# Mutational notes on a computed minibinder for a bacterial HIRAN domain-containing protein

Target, HIRAN domain-containing protein (bacterial; possibly one domain of it): MAVRAQRLIELHHSPVAGFQYHQGETVWSMLQTGMSLDLVREPDNAFDACAVRVDWQGHKLGYVPRTDNVFTCHLLDHGERVSAKILTLQTGNNPWDRIEIALFLAP

Starting design, an 82-residue minibinder: MREEAFEEFMRRLRRILRWDGSPHGEKLLRELLRVIEQLGIDPEDAMRLFEKAERVWGKDPERLILSLALRMIKFARERERQ

The predicted pose of the binder on its target:
């Protein structure tokens, strides 16, 4: 059976590192599960050469954690299209639990 | 038949996993397996792509896994164009 529609490949789920330090709190009331997020490479990041920034409509939310970013970093650097979607949003004091995202590859 | 090629492919992948057993290596391998499964690549083709990656990166499991992922994605993309 020939399939012409693009199929997304789910890579993994992760939190967004540093969510409390960027624009996430500013846009919190606008965020909803299922929304698309942009993954942007920061090859010149002084703290992590594999840094992958997570943006929502031009607002920086944070990063894919260093423990989870190597595969995605590699794909993005080789021209593959990787994006993310919001899976969960939770209120609370633990910034690691505030937002969970799913990463997808568009082959 | 195809089952023999699949078992050989899986045996070689498991050897990569056993090499260091680290949480980092396991995460990379798990992501590779998710890609392979979702692309639906025939085991014989998967084995051929593995052998190509292994020739270049056979002593570097991280680079082998990453190279194989790119080879699988590019192969599947070309398959869809034909």
């Amino acid at each position: 059976m020939a399939v012409r529609a693009q199929r997304l490949i789910e890579l993994h789920h992760s939190p967004v590192a540093g969510f409390q330090y960027h624009q996430g709190e500013t846009v919190w009331s606008m965020l909803q599960t299922g929304m698309s997020l942009d993954l942007v490479r920061e090859p010149d990041n002084a703290f992590d050469a594999c840094a992958v920034r997570v943006d929502w409509q031009g607002h920086k939310l944070g990063y894919v954690p260093r423990t989870d970013n190597v595969f995605t970093c590699h794909l993005l650097d080789h021209g593959e299209r990787v994006s993310a979607k919001i899976l969960t949003l939770q209120t609370g004091n633990n910034p690691w639990d505030r937002i969970e995202i799913a990463l997808f590859l568009a082959p | 038949m195809r089952e023999e090629a699949f078992e050989e492919f899986m045996r070689r992948l498991r050897r990569i996993l056993r090499w260091d057993g680290s949480p980092h290596g396991e995460k990379l391998l798990r992501e590779l397996l998710r890609v392979i499964e979702q692309l639906g690549i025939d085991p014989e083709d998967a084995m051929r792509l593995f052998e190509k990656a292994e020739r270049v990166w056979g002593k570097d499991p991280e680079r082998l896994i990453l190279s194989l992922a790119l080879r699988m994605i590019k192969f599947a993309r070309e398959r869809e164009r034909q």

All structures here are computed models, and every effect on binding is likewise a calculated estimate that no experiment has tested.

## Step 1: L32F and R77L

Both mutations were made on the starting design, the first parent. Leu32, on binder helix 2, only grazed target Phe71. Arg77, on helix 4, formed a salt bridge with target Glu80. Binding with L32F and R77L was predicted to worsen greatly, and the parent was kept. The model gave no reliable placement for the variant, so its new contacts cannot be described. Leucine has no charge to offer Glu80, which probably contributed, though the larger Phe32 may have mattered too.

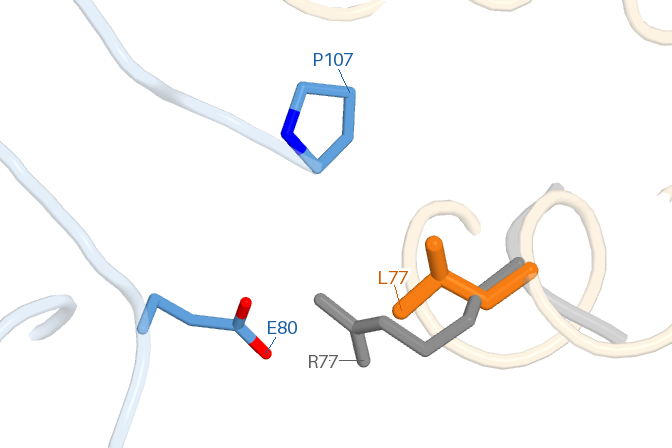
Close-up of R77L, laid onto the earlier design's pose, with the old side chain in gray, the new one in orange, and target residues Glu80 and Pro107 in blue. Here and below, any dashes link polar atoms that lie close in one sampled model; the text follows the consensus of the predictions, so the two can differ.

## Step 2: L39Q and R77H

The parent was still the starting design. Its Leu39, on helix 2, sat against target Ile9 and Pro107, while Arg77 paired with target Glu80. With L39Q and R77H together, the binder was modelled as far less sticky toward the target, and the parent stayed in place. Again no trustworthy pose emerged. A likely factor is that glutamine puts a polar group where leucine had met two nonpolar residues, but the pair of mutations was not separated.

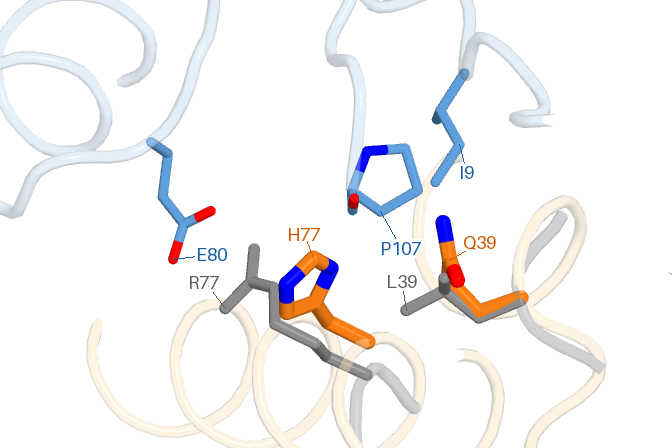
Close-up of L39Q and R77H, laid onto the earlier design's pose, with target residues Ile9, Glu80 and Pro107.

## Step 3: L66T and R77K

Leu66, on helix 4, lay against target Phe71 and His74 in the parent, and Arg77 held its salt bridge with target Glu80. Predicted affinity following L66T and R77K decreased sharply relative to the parent, which was retained. Yet Thr66 still touched Phe71 and His74 and added a hydrogen bond to His74, and Lys77 kept the salt bridge while also reaching Pro107. Elsewhere, binder Gln38 lost its hydrogen bond to the backbone of target Glu10. These contacts do not readily explain so large a drop; threonine's smaller nonpolar surface may be part of it.

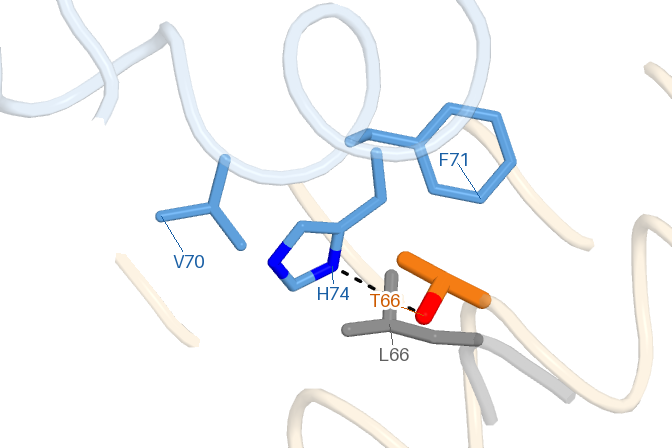
Close-up of L66T, with target residues Val70, Phe71 and His74.

## Step 4: E31K and R77E

In the parent, Glu31 on helix 2 hydrogen-bonded to target His12 and also rested against His12 and Phe71. Arg77 bridged to target Glu80. The pair E31K and R77E is worth a look, because it was predicted to impair binding badly; neither mutation was carried forward. No dependable pose was obtained. One plausible cause is repulsion, since R77E sets a negative charge near another negative charge, Glu80. The contribution of Lys31 remains unknown.

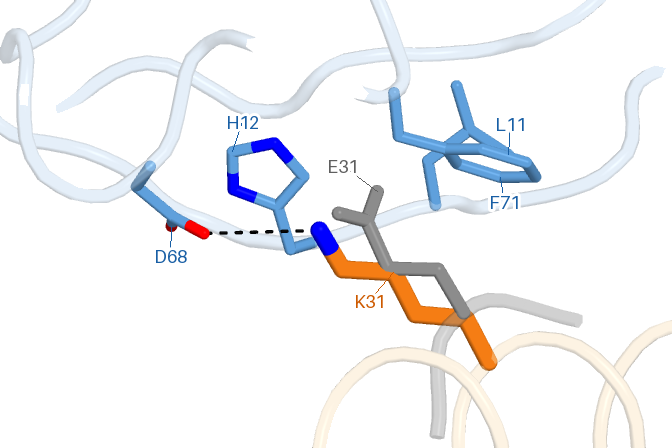
Close-up of E31K, with target residues Leu11, His12, Asp68 and Phe71.

## Step 5: L66S and K74L

Leu66 of the parent covered target Phe71 and His74, and Lys74, also on helix 4, made only marginal contact with target Glu80. The combined L66S and K74L substitution was expected to reduce affinity for the target by a wide margin, so the parent did not change. The model was too uncertain to assign new contacts. Serine is small and polar, and it probably could not replace the nonpolar surface that leucine had offered to Phe71.

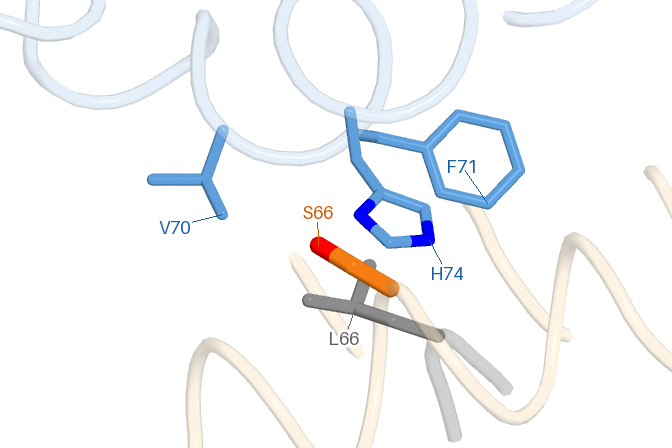
Close-up of L66S, with target residues Val70, Phe71 and His74.

## Step 6: L66I and I73V

This step kept both positions nonpolar. The parent's Leu66 touched target Phe71 and His74, and its Ile73, on helix 4, touched target Leu105. Binding with L66I and I73V was predicted to worsen greatly, and the starting design remained the parent. Ile66 retained His74 but lost Phe71, and Val73 met Pro107 instead of Leu105. The likely reason is this loss of nonpolar contact: leucine and isoleucine are equal in size but differ in shape.

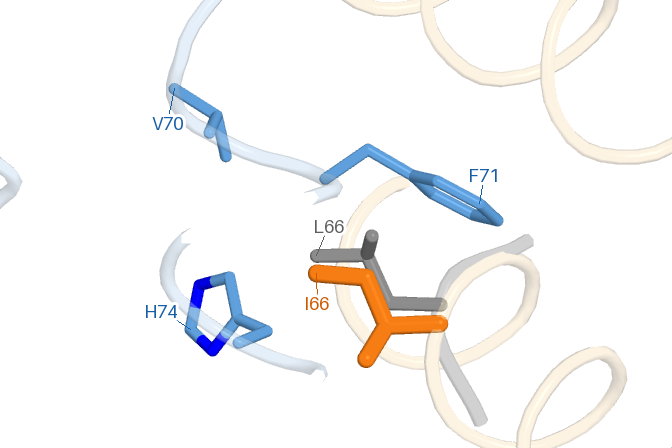
Close-up of L66I, with target residues Val70, Phe71 and His74.

## Step 7: Q38G and L70I

Gln38, on helix 2, lay against target Ile9 and hydrogen-bonded to the backbone of target Glu10. Leu70, on helix 4, contacted target His74 and His78. Q38G and L70I together rendered the binder stickier toward the target in the model, a plain gain, and both were carried forward into a new parent. Gly38 kept only a trace of contact with Ile9, whereas Ile70 touched His74, Leu75 and His78. Binder Arg34 now formed a salt bridge with target Glu10, Val35 reached Leu105, and Leu66 reached Val70. The added charge pair and nonpolar contacts probably outweighed what Gln38 had supplied, but the two mutations were not tested apart.

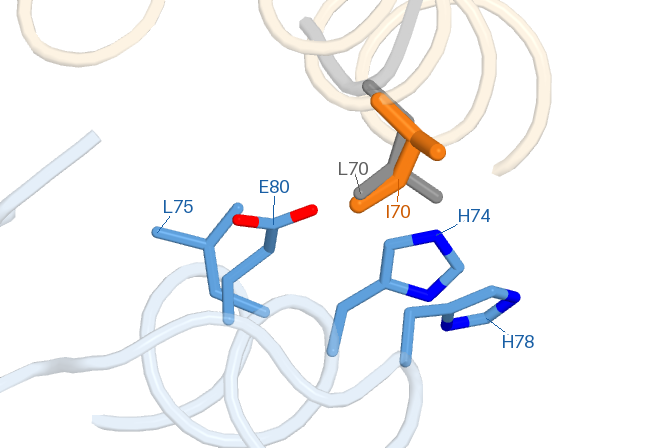
Close-up of L70I, with target residues His74, Leu75, His78 and Glu80.

## Step 8: L28F and E62D

On the new parent, Leu28 of helix 2 lay against target Val70 and Phe71, and Glu62 of helix 4 made slight contact with Val70. Predicted affinity following L28F and E62D decreased sharply relative to the parent, which was kept. Phe28 still touched Val70 and Phe71, but Asp62 had no steady contact. Binder His24 and Leu66 both lost Val70, and the backbone of Leu66 lost its hydrogen bond to target His74. The bulkier aromatic ring may have disturbed its neighbours.

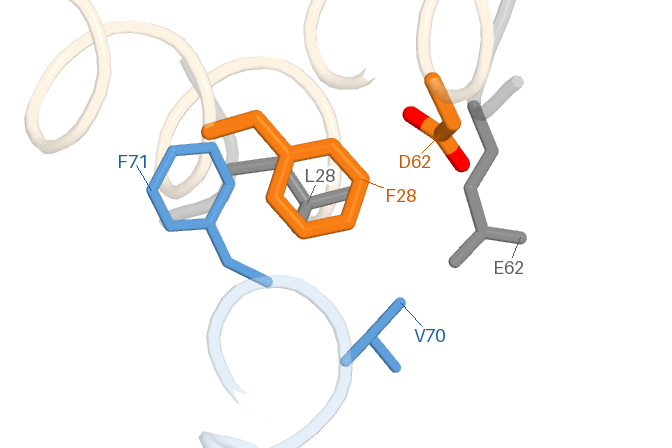
Close-up of L28F and E62D, with target residues Val70 and Phe71.

## Step 9: S67T and A69L

Both residues are on helix 4. In the parent, Ser67 had minor contact with target His74, and Ala69 sat against target Phe71. S67T with A69L is worth a look, because it was predicted to impair binding strongly; the parent was unchanged. Thr67 behaved much like Ser67. Leu69 kept Phe71 and gained Leu75, yet binder Val35 lost Phe71 and Arg34 lost its contact with target Leu11. The larger side chain at position 69 probably crowded the interface, gaining one contact at the expense of others.

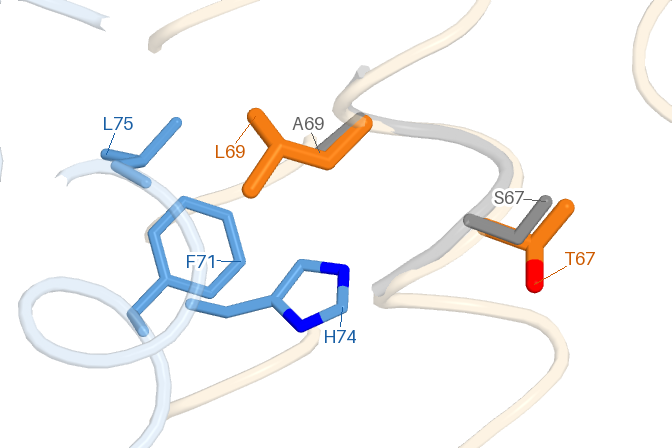
Close-up of A69L and S67T, with target residues Phe71, His74 and Leu75.

## Step 10: I65F and I70Q

Ile65, on helix 4, brushed target Phe71 in the parent, while Ile70 touched target His74, Leu75 and His78. The I65F and I70Q substitution was predicted to reduce affinity for the target greatly, and it was not carried forward. Phe65 had no steady contact, Gln70 kept only His78, and binder Leu28 lost Val70. Polar glutamine is probably a poor substitute for isoleucine beside Leu75, although I65F may have added to the loss.

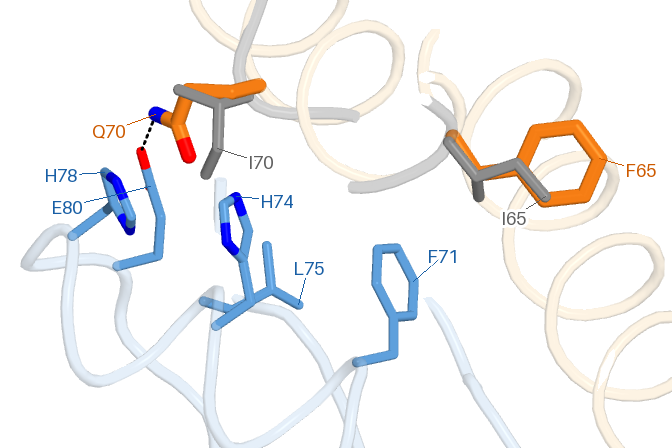
Close-up of I70Q and I65F, with target residues Phe71, His74, Leu75, His78 and Glu80.

## Step 11: R30E and E31M

Both residues are on helix 2. Arg30 had no steady contact with the target in the parent, whereas Glu31 hydrogen-bonded to target His12 and lay against Phe71. Binding with R30E and E31M was predicted to hold at about the parent's level, and the parent was retained. Glu30 also made no steady contact. Met31 gave up the hydrogen bond but touched Leu11, His12 and Phe71, so added nonpolar contact may have offset the lost polar one.

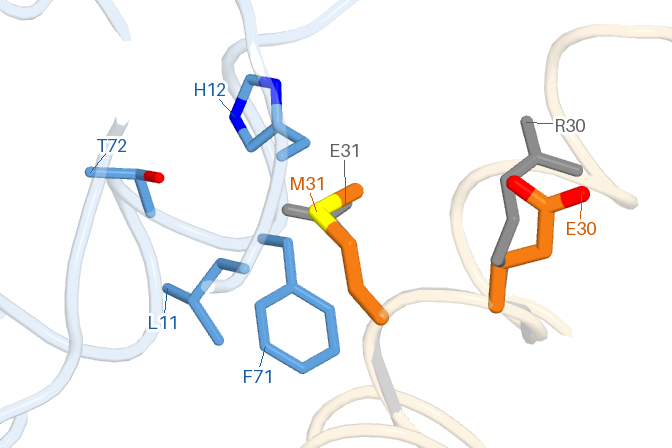
Close-up of E31M and R30E, with target residues Leu11, His12, Phe71 and Thr72.

## Step 12: K27R and V35P

Lys27 and Val35 lie on helix 2. In the parent, Lys27 formed a salt bridge with target Asp68, and Val35 touched target Phe71 and Leu105. With K27R and V35P, the binder was modelled as far less sticky toward the target, and the parent stood. No reliable pose was available. Arginine preserves the positive charge, so the likelier culprit is proline, which tends to disrupt a helix when placed within it.

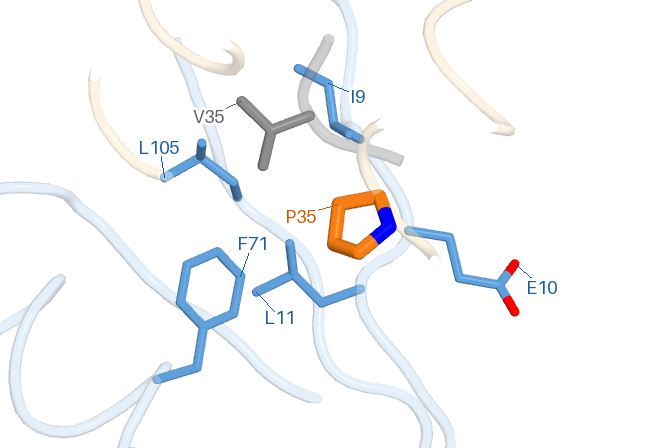
Close-up of V35P, with target residues Ile9, Glu10, Leu11, Phe71 and Leu105.

## Step 13: R34K and R77Y

The parent's Arg34, on helix 2, formed a salt bridge with target Glu10 and lay against Leu11. Arg77 paired with target Glu80. Predicted affinity following R34K and R77Y decreased sharply relative to the parent, which was kept. The variant's pose was too uncertain to read. Lysine keeps a positive charge at position 34, but tyrosine removes the one facing Glu80, which may account for some of the loss.

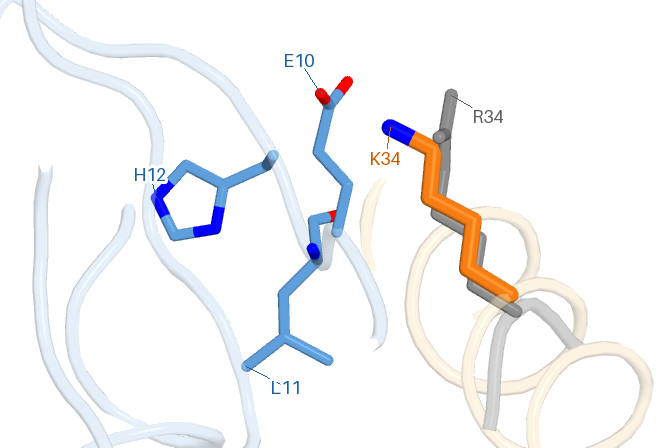
Close-up of R34K, laid onto the earlier design's pose, with target residues Glu10, Leu11 and His12.

## Step 14: L17A and E31Q

Leu17, on helix 1, had no steady contact with the target. Glu31 hydrogen-bonded to target His12 and rested against Phe71. The pair L17A and E31Q is worth a look, because it was predicted to improve binding, a plain gain; both mutations entered the new parent. Ala17 still made no steady contact. Gln31 kept the hydrogen bond and Phe71 and also lay against His12. A neutral polar side chain appears to suit this spot, though any indirect effect of L17A was not isolated.

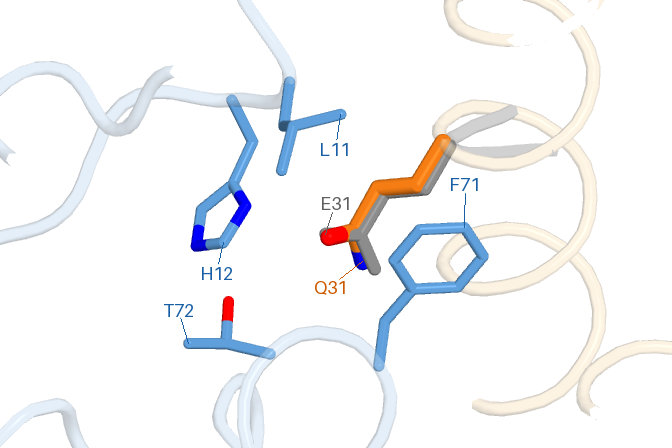
Close-up of E31Q, with target residues Leu11, His12, Phe71 and Thr72.

## Step 15: K27Q and S67P

In the latest parent, Lys27 formed a salt bridge with target Asp68, and Ser67 made slight contact with target His74. The K27Q and S67P substitution was predicted to reduce affinity for the target, a plain loss, and the parent was kept. Gln27 hydrogen-bonded to Asp68, Pro67 made the same slight contact with His74, and binder Leu28 lost Val70. Replacing a charge pair with a neutral hydrogen bond may have cost affinity, but a proline within helix 4 could also be responsible.

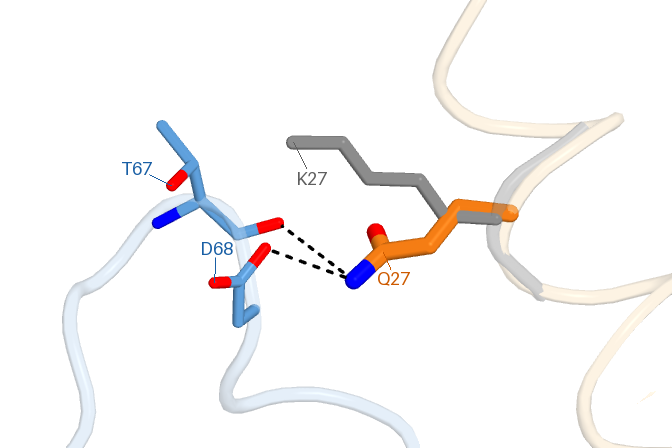
Close-up of K27Q, with target residues Thr67 and Asp68.

## Step 16: Q31Y and I70L

Gln31 of the parent hydrogen-bonded to target His12 and touched His12 and Phe71, while Ile70 touched target His74, Leu75 and His78. Binding with Q31Y and I70L was predicted to hold at about the same level, and the parent was not replaced. Tyr31 lay against His12, Asp68 and Phe71 and hydrogen-bonded to Asp68. Leu70 reproduced all three contacts of Ile70. However, Lys27 lost its salt bridge with Asp68, and Leu28 lost Val70, so gains and losses may have roughly cancelled.

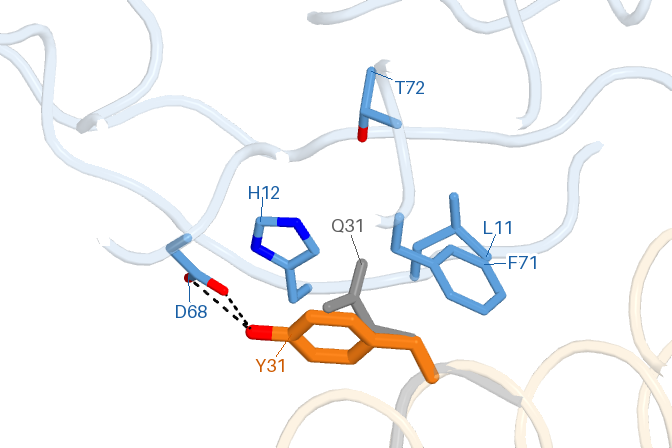
Close-up of Q31Y, with target residues Leu11, His12, Asp68, Phe71 and Thr72.

## The final design

The overall best was the parent established at step 14, which carries L17A, E31Q, Q38G and L70I. It was predicted to bind far better than the starting design.

Final design: MREEAFEEFMRRLRRIARWDGSPHGEKLLRQLLRVIEGLGIDPEDAMRLFEKAERVWGKDPERLILSLAIRMIKFARERERQ

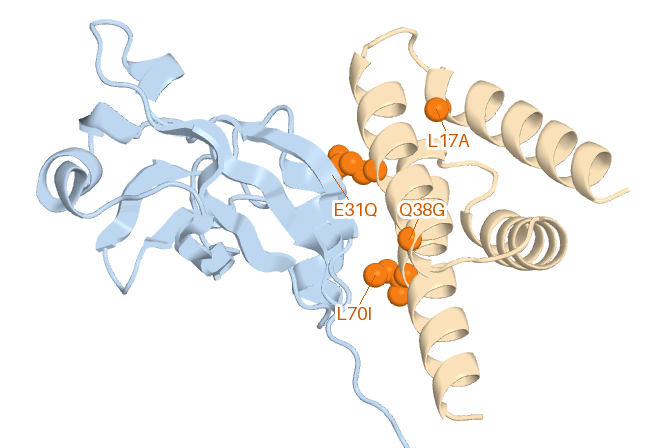
The whole final complex, with the target in pale blue, the binder in pale orange, and the side chains that differ from the start as orange spheres.

## What this target wants from a binder

The predictions favor two binder helices that present a nonpolar surface edged with positive charge. The nonpolar core consists of Leu28, Val35 and Leu39 on helix 2 and Leu66, Ala69, Ile70 and Ile73 on helix 4, facing target Ile9, Val70, Phe71, Leu75, Leu105 and Pro107. Leucine looks best at position 66, where threonine, serine and isoleucine all accompanied large losses, each alongside a second mutation. Position 70 favors a nonpolar side chain: isoleucine and leucine came out similar in the last comparison, while glutamine appeared in a much weaker pair. Position 69 seems to prefer something small.

At the edges, Lys27, Arg34 and Arg77 face target Asp68, Glu10 and Glu80. Arginine is the safest choice at 77, since leucine, histidine, lysine, glutamate and tyrosine all came with large predicted losses, although never alone. Position 31, near target His12 and Phe71, is more forgiving: glutamine was in the best design, and methionine and tyrosine appeared in pairs that held steady.

The predictions advise against polar residues in the nonpolar core, negative charge facing Glu80, and proline within either helix. They also caution against extra bulk at positions 28 and 69, where new or preserved contacts came with losses nearby. Because every step changed two residues, these preferences remain provisional until each mutation is tested alone.